# Mutations in a nanobody designed against a PilZ domain-containing protein

A tryptophan on a β-strand is the most distinctive residue of this site on a bacterial PilZ domain-containing protein.

Target sequence: MTSHQINRREYERFAVNPGYTSAGVRVHPDETAFTREGHIYDISEGGICFELDIPVQPGETISMRVDIPSNVGDTGPGRAVFITGNVVWCDIEEPGPAKMAMVITRYDREGDKQRMIRALSGTGYQRAA

Starting nanobody: QLQLVESGGGLVQAGGSLRLSCTASGFNPIQGWFRQGPGKEREFVASIFDDDTRTYYADSVKGRFTISRDNAKNTLYLQMNSLKSEDTAVYYCAAIVVFGGFSFAIMLYWGKGTRVTVSS

This is the structural model for those sequences.
């Protein structure tokens, strides 16, 4: 029996303590470096809410570098998770920095999905309703 | 619970047209279409915001595809014209709920998909 998981409509979400997780973004296809920078507010398996210094319009495809902070006891330099996805919302009506949301379509490197999932159980992230 | 059901997929010749529909069982703030072609990752196609006037399109479909919706019928549409073989994919309807205030967050709801095959 072939079992396809029909897209579950509920993803576990994690609120990010302010400033705990930074991000860099590049917009496909023209940008080659992660020069747009900001911070992540909320992470789930399927989506991310964030802000950037230079906003991205909805409809664009982006790569994001998610900067996982090092814990006490981690070896090596701080770790990044690289994802690809699409910006689907940008706040144009509220004062302050532009807030954006993306849908994740791919984890770019082997192990990045598991690295992010493990990080979300740690300090600096809180499970959200 | 929010459920999304796509319809309207099928086999069509290149250059032809097809209209996809997606019915929703609840409130629909931001909606969109994504697709996944054979051996490819899911990609964005089009979105429409809750004001029904702001629409966005992937570059690969601009000028050929039109997203629209009928709120009285809770139905999202994707009109696909000038179809190319590269448009062959399973098309997924999505509802996107963004929460503001103290907790800025996104929730995503997906339909089961409808298959579009464009023959040359």
């Amino acid at each position: 029996m072939t079992s396809h998981q029909i897209n579950r409509r509920e993803y576990e979400r994690f609120a990010v303590n302010p400033g705990y997780t930074s991000a860099g973004v590049r917009v496909h296809p023209d940008e080659t470096a992660f020069t747009r920078e900001g911070h992540i507010y909320d992470i789930s398996e399927g989506g991310i809410c964030f802000e950037l210094d230079i906003p991205v319009q909805p409809g664009e495809t982006i790569s994001m570098r998610v900067d996982i902070p090092s814990n006490v006891g981690d070896t090596g330099p701080g770790r990044a998770v690289f994802i690809t996805g699409n910006v689907v919302w940008c706040d144009i009506e509220e004062p302050g920095p532009a807030k954006m949301a993306m849908v994740i379509t791919r984890y770019d490197r082997e192990g990045d999905k598991q690295r992010m999932i493990r990080a979300l159980s740690g300090t600096g992230y809180q499970r959200a309703a | 619970q929010l459920q999304l059901v796509e319809s309207g997929g099928g086999l069509v010749q290149a250059g032809g047209s097809l209209r996809l529909s997606c019915t929703a069982s609840g409130f629909n703030p931001i909606q969109g279409w994504f697709r996944q072609g054979p051996g490819k990752e899911r990609e964005f196609v089009a979105s429409i915001f809750d004001d029904d006037t702001r629409t966005y399109y992937a570059d690969s479909v601009k000028g050929r595809f039109t997203i629209s919706r009928d709120n009285a019928k809770n139905t999202l549409y994707l009109q696909m014209n000038s179809l190319k073989s590269e448009d062959t994919a399973v098309y997924y309807c999505a509802a996107i709920v963004v929460f503001g205030g103290f907790s800025f967050a996104i929730m995503l709801y997906w339909g089961k998909g409808t298959r579009v095959t464009v023959s040359s």

All structures and changes in binding described here are computational predictions, not experimental observations. Numbering runs sequentially along each chain and follows no antibody scheme. Each variant is compared with the working design, the best so far, which is initially the starting nanobody. Mutations always refer to the binder.

## I96F and M107D

Binder I96 rests on target V88, and M107 grazes target R13. Once both mutations are made, the predicted interaction is about the same, and neither is kept. F96 adds target V103 and D107 forms salt bridges with target R9 and R13, but binder I106 leaves target G47 and I48, perhaps offsetting these gains.

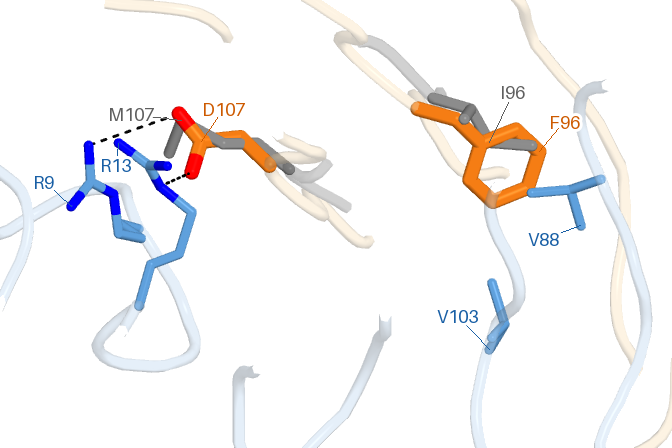
M107D and I96F beside target R9, R13, V88 and V103, with old side chains gray, new ones orange and target residues blue. Throughout, dashed lines are the polar contacts of just the one model drawn; a bond that most other predictions lack is treated as absent in the text.

## I30L, F49L, R54H and F104H

Binder I30 and F49 touch target W89, R54 grazes target I92, and F104 lies among target Y41, C49, F50, W89, K99 and M100. For this variant, predicted binding deteriorates. The nanobody shifts, L30 disengages, and H104 retains only target Y41 and K99. A smaller, more polar ring may suit this largely hydrophobic patch poorly.

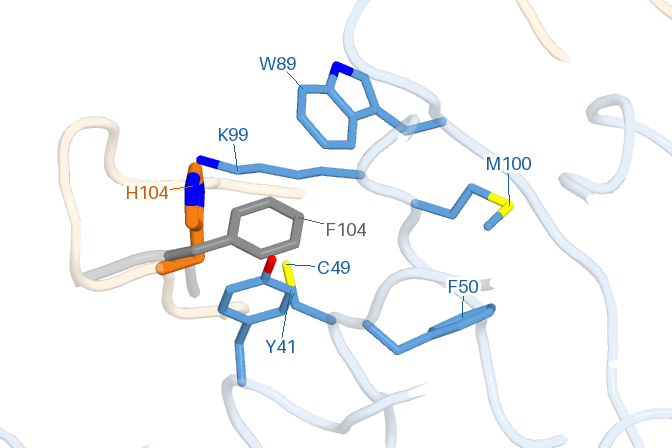
F104H among target Y41, C49, F50, W89, K99 and M100.

## I30D and A105T

Binder I30 meets target W89, and A105 meets target D42. Judged against the working design, the pair confers diminished binding in the model. Both new side chains make only glancing contact, and binder F104 and I106 lose some packing. A carboxylate is plausibly a poor neighbor for the tryptophan ring.

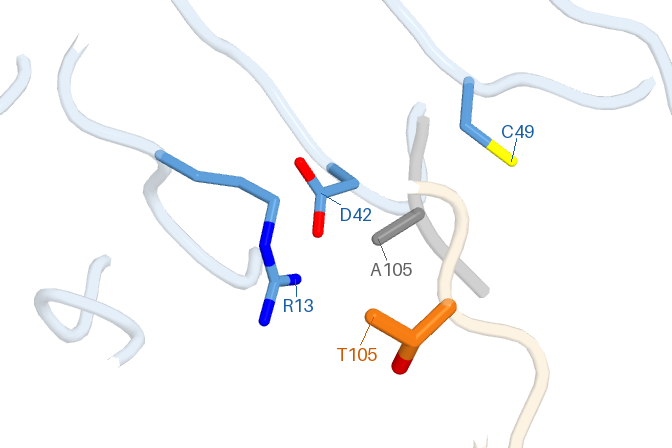
A105T beside target R13, D42 and C49.

## F49I, I96W, V98Y and A105L

Binder F49 and V98 contact target W89, while I96 and A105 contact target V88 and D42, respectively. The computed outcome for target engagement is a loss. The nanobody cannot be placed reliably, so contacts offer no explanation, although the enlarged side chains may crowd the interface.

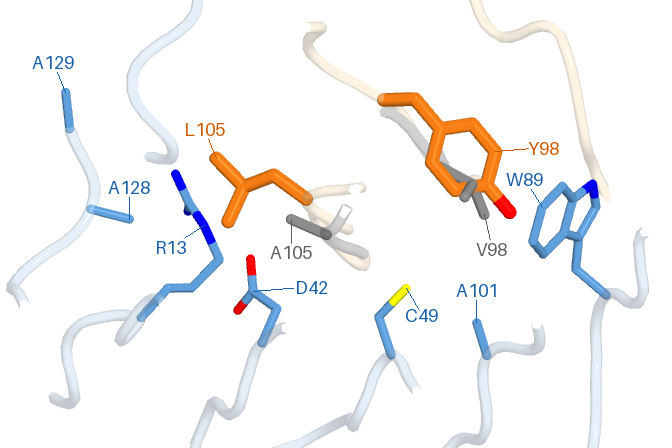
A105L and V98Y with target R13, D42, C49, W89 and A101.

## I30D, R54G, V98I and A105T

Binder I30 and V98 lie against target W89, R54 skims target I92, and A105 touches target D42. This variant is predicted to bind worse. T105 hydrogen-bonds to target R13 and D42, and I98 keeps target W89. However, D30 disengages and binder F104 loses target F50, so lost packing may outweigh the new bonds.

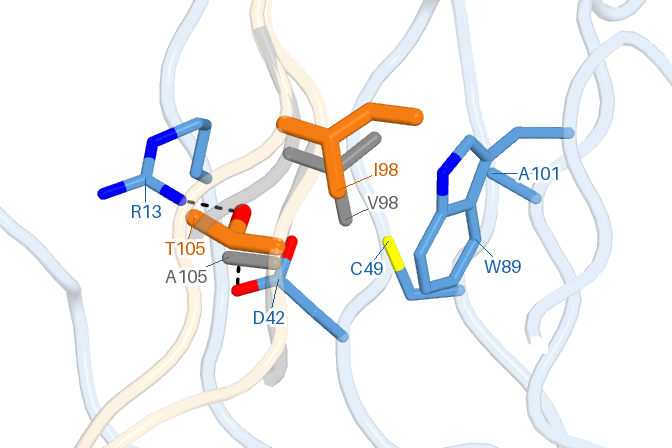
A105T and V98I with target R13, D42, C49, W89 and A101.

## I30L and Y109F

Binder I30 touches target W89, whereas Y109 has no stable partner. With both mutations made, the modelled interaction is essentially preserved, and the starting nanobody remains the working design. F109 reaches target E10 while L30 loses contact, suggesting that packing from position 30 is dispensable or can be compensated.

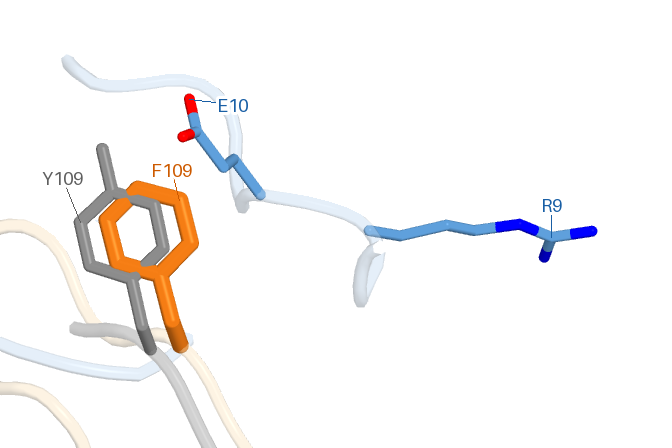
Y109F near target R9 and E10.

## I30D, F49Y, A105T and L108V

Binder I30 and F49 share target W89, A105 meets target D42, and L108 covers target G46 and V103. Predicted binding persists about unchanged, and nothing is carried forward. In a shifted pose, Y49 hydrogen-bonds to the target C90 backbone, and T105 to target R13 and D42. Since I30D with A105T fares worse alone, F49Y, L108V or both appear to compensate.

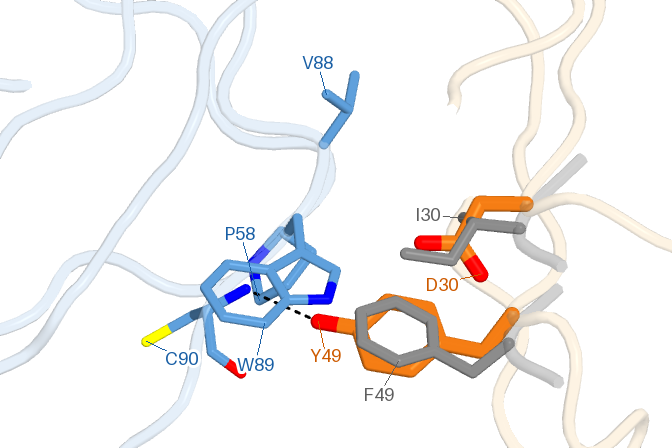
F49Y and I30D beside target P58, V88, W89 and C90.

## F49E and Y109W

Binder F49 lies against target P58 and W89, and Y109 makes no lasting contact. Relative to the working design, the pair confers improved predicted binding, and both mutations are kept. Neither new residue steadily touches the target. Binder F34 gains target T105, but the contacts do not clearly explain the improvement.

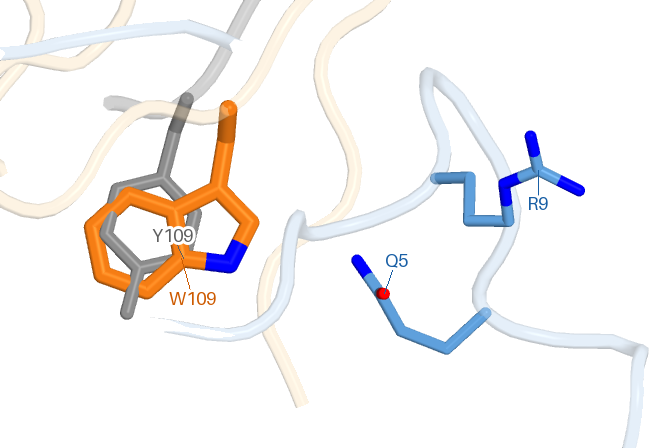
Y109W near target Q5 and R9.

## I96A, V98T, F104L and L108Y

Binder I96, V98, F104 and L108 together cover a hydrophobic surface that includes target C49, V88, W89, A101 and V103. The predicted outcome is a large loss of engagement, with no dependable placement of the nanobody. Shrinking positions 96 and 104 while adding hydroxyls at 98 and 108 may spoil the nonpolar fit.

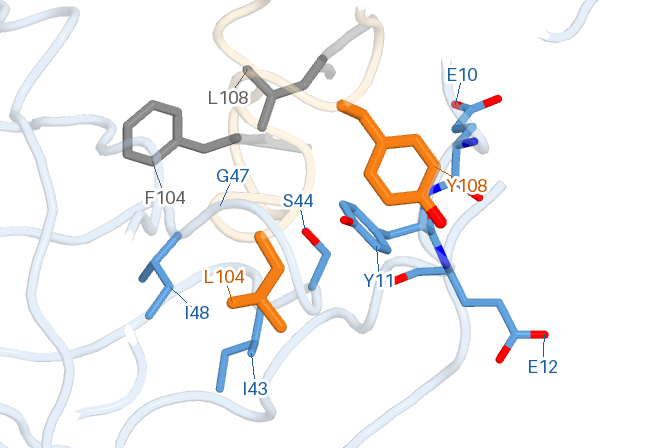
F104L and L108Y, with the variant laid onto the earlier design's pose, near target E10, Y11, E12, I43, S44, G47 and I48.

## G100T, A105T, M107D and L108V

Binder G100 has no stable partner, A105 touches target D42, M107 brushes target E10 and R13, and L108 covers target G46 and V103. This variant binds better in the model and becomes the working design. T100 reaches target W89, T105 adds target R13, D107 forms a salt bridge with that arginine, and V108 keeps the leucine's partners. Added packing and charge pairing may both contribute.

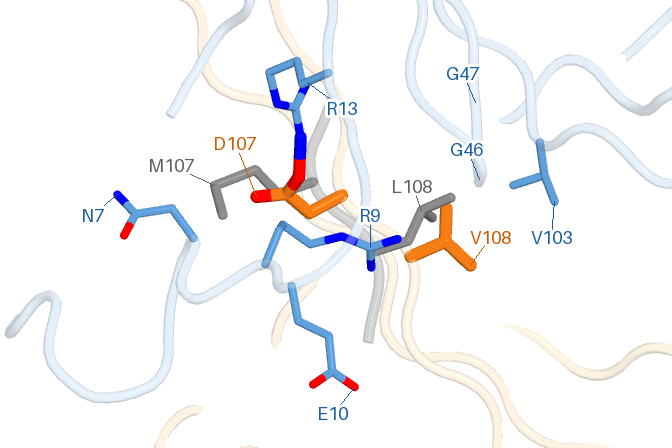
L108V and M107D with target R9, E10, R13, G46 and V103.

## F27R, Y56I, I96D and F104W

Binder F27 lacks steady contact, Y56 touches target P58, I96 covers target V88 and V103, and F104 occupies the patch around target Y41 and W89. Once these mutations are made, the predicted interaction is severely undermined. No reliable pose emerges. Burying aspartate against valines is probably costly, and tryptophan may be too large at 104.

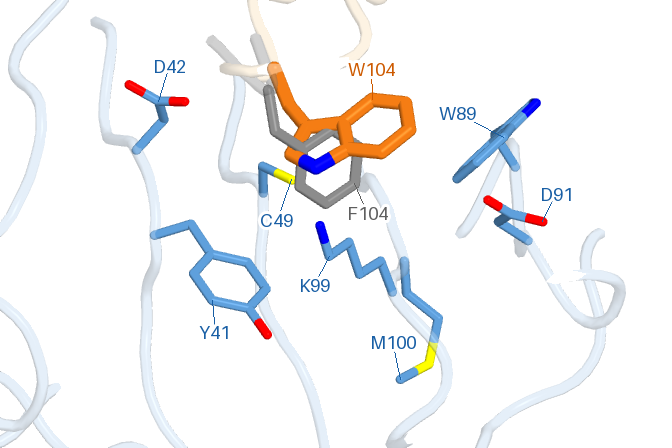
F104W among target Y41, C49, W89, K99 and M100.

## E49Y and W109Y

Binder E49 has no lasting contact, and W109 only skims target I6 and R8. Binding is expected to stay about the same, so E49 and W109 remain. Y49 hydrogen-bonds to the target V88 backbone and Y109 has no stable partner, suggesting some latitude at both positions.

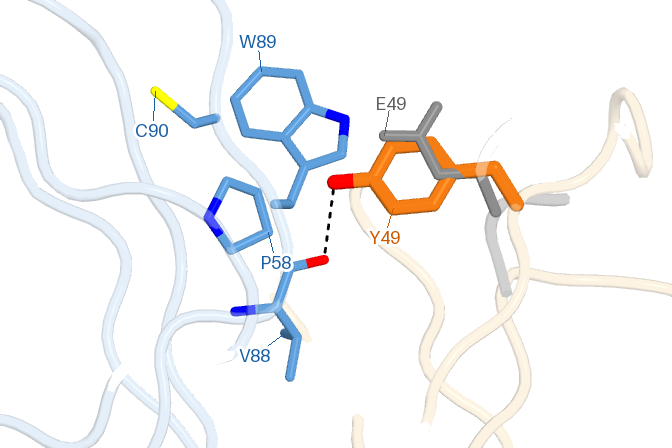
E49Y beside target P58, V88, W89 and C90.

## P29F and F99R

Binder P29 makes no steady contact, and F99 rests on target N7. Against the working design, the pair confers improved computed binding and is carried forward. F29 finds no partner, and R99 sits near the like charge of target R13, so neither explains the gain directly. The pose shifts and binder V98 gains target A101, hinting at an effect on loop shape.

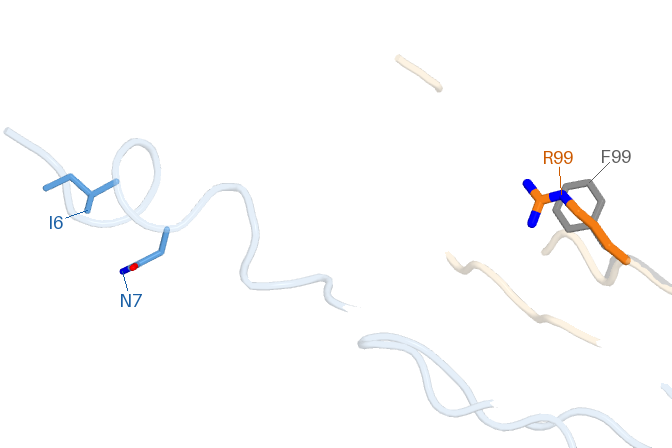
F99R near target I6 and N7.

## Y56M and T105K

Binder Y56 contacts target P58, and T105 contacts target D42. The modelled result is a loss of engagement. M56 adds target G59, but binder F34 loses target N86. K105 still touches target D42 yet approaches target R13, where repulsion may be compounded by binder R99.

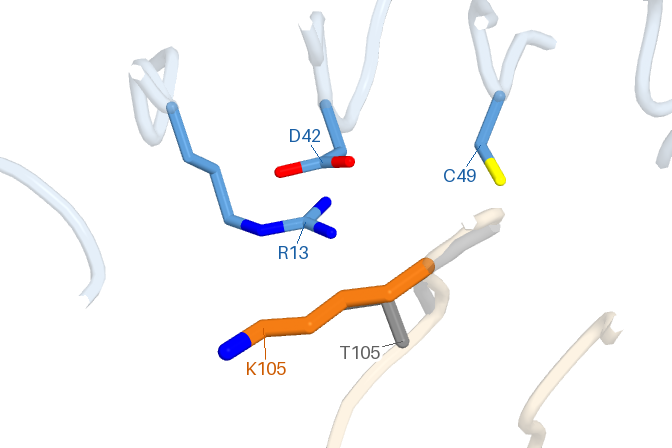
T105K beside target R13, D42 and C49.

## F104T and I106L

Binder F104 fills the patch around target Y41 and W89. Binder I106 nestles against target G47, I48, C49 and A101, with backbone hydrogen bonds to target R13 and S44. The variant is expected to bind worse. T104 keeps only target C49 and W89, and L106 only target A101, suggesting that side-chain size and branching matter here.

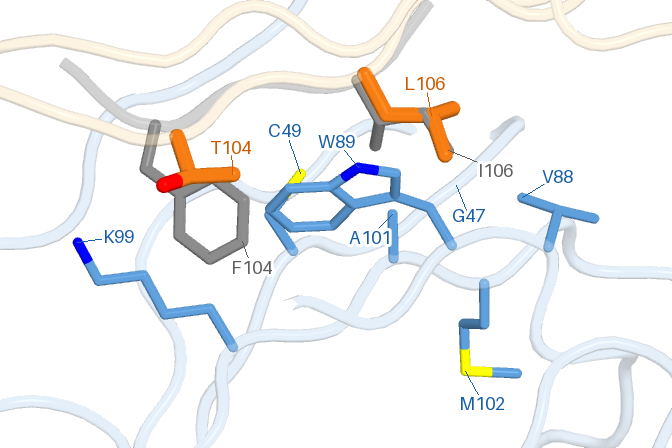
I106L and F104T with target G47, C49, W89, K99 and A101.

## I30V, V98A, T100I and F104H

Binder I30, V98, T100 and F104 all touch target W89. With these mutations, the computed interaction is greatly weakened. The nanobody shifts, and of the mutated residues only I100 still reaches the tryptophan. Binder I106 also loses its backbone hydrogen bond to target R13. Dismantling the cluster around the indole ring is a likely cause.

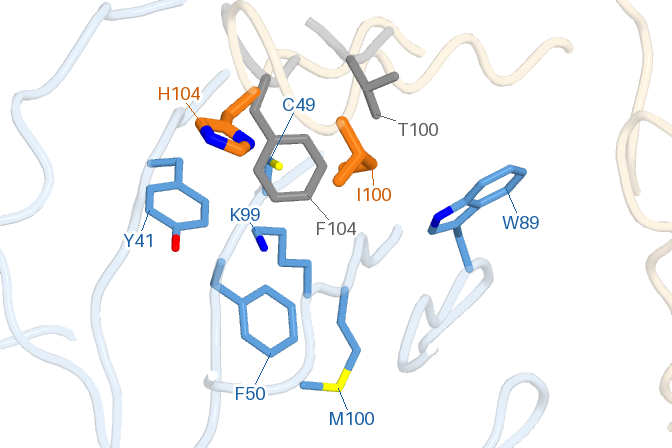
F104H and T100I among target Y41, C49, W89 and K99.

## T105N and I106W

Binder T105 touches target D42, and I106 fits against target G47, I48, C49 and A101. For this variant, predicted binding deteriorates sharply. N105 hydrogen-bonds to target R9, while W106 loses target C49 and the backbone bond to target S44. The pose shifts and binder F34 and I96 shed contacts, as though the bulky ring levers the nanobody away.

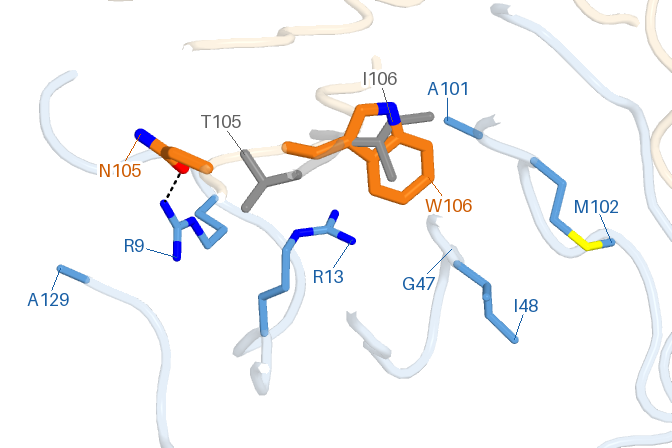
I106W and T105N with target R9, R13, G47, I48 and A101.

## What the target favors

The best design carries P29F, F49E, F99R, G100T, A105T, M107D, L108V and Y109W. It is predicted to bind far better than the starting nanobody, through a confidently modelled interface.

Best design: QLQLVESGGGLVQAGGSLRLSCTASGFNFIQGWFRQGPGKEREFVASIEDDDTRTYYADSVKGRFTISRDNAKNTLYLQMNSLKSEDTAVYYCAAIVVRTGFSFTIDVWWGKGTRVTVSS

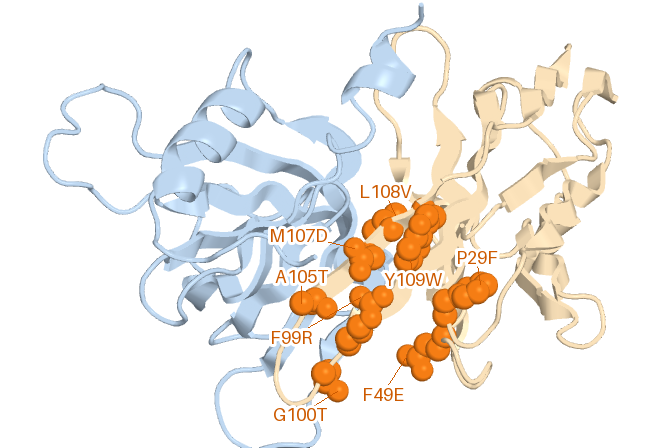
The whole final complex, with the target pale blue, the binder pale orange and side chains that differ from the start as orange spheres.

The predictions favor a closely fitted hydrophobic center. Binder F104 lies among target Y41, C49, W89, K99 and M100, while binder I106 sits against target G47 to C49 and A101. Every variant replacing either fares worse, although neither is mutated alone. Binder I30, V98 and T100 add compact side chains around target W89. Nonpolar binder F34, I96, V108 and W110 cover the surface around target V88 and V103, and aromatic F44 and Y56 meet target G59 and P58.

At the polar edge, the predictions favor threonine at binder position 105, beside target D42, and aspartate at 107, paired with target R13, though their benefit appears only alongside G100T and L108V. Binder positions 49 and 109 accept varied side chains. The models argue against lysine at 105, aspartate or extremes of size at 96, added bulk at 104 or 106, and trading away the packing around target W89 for polar contacts.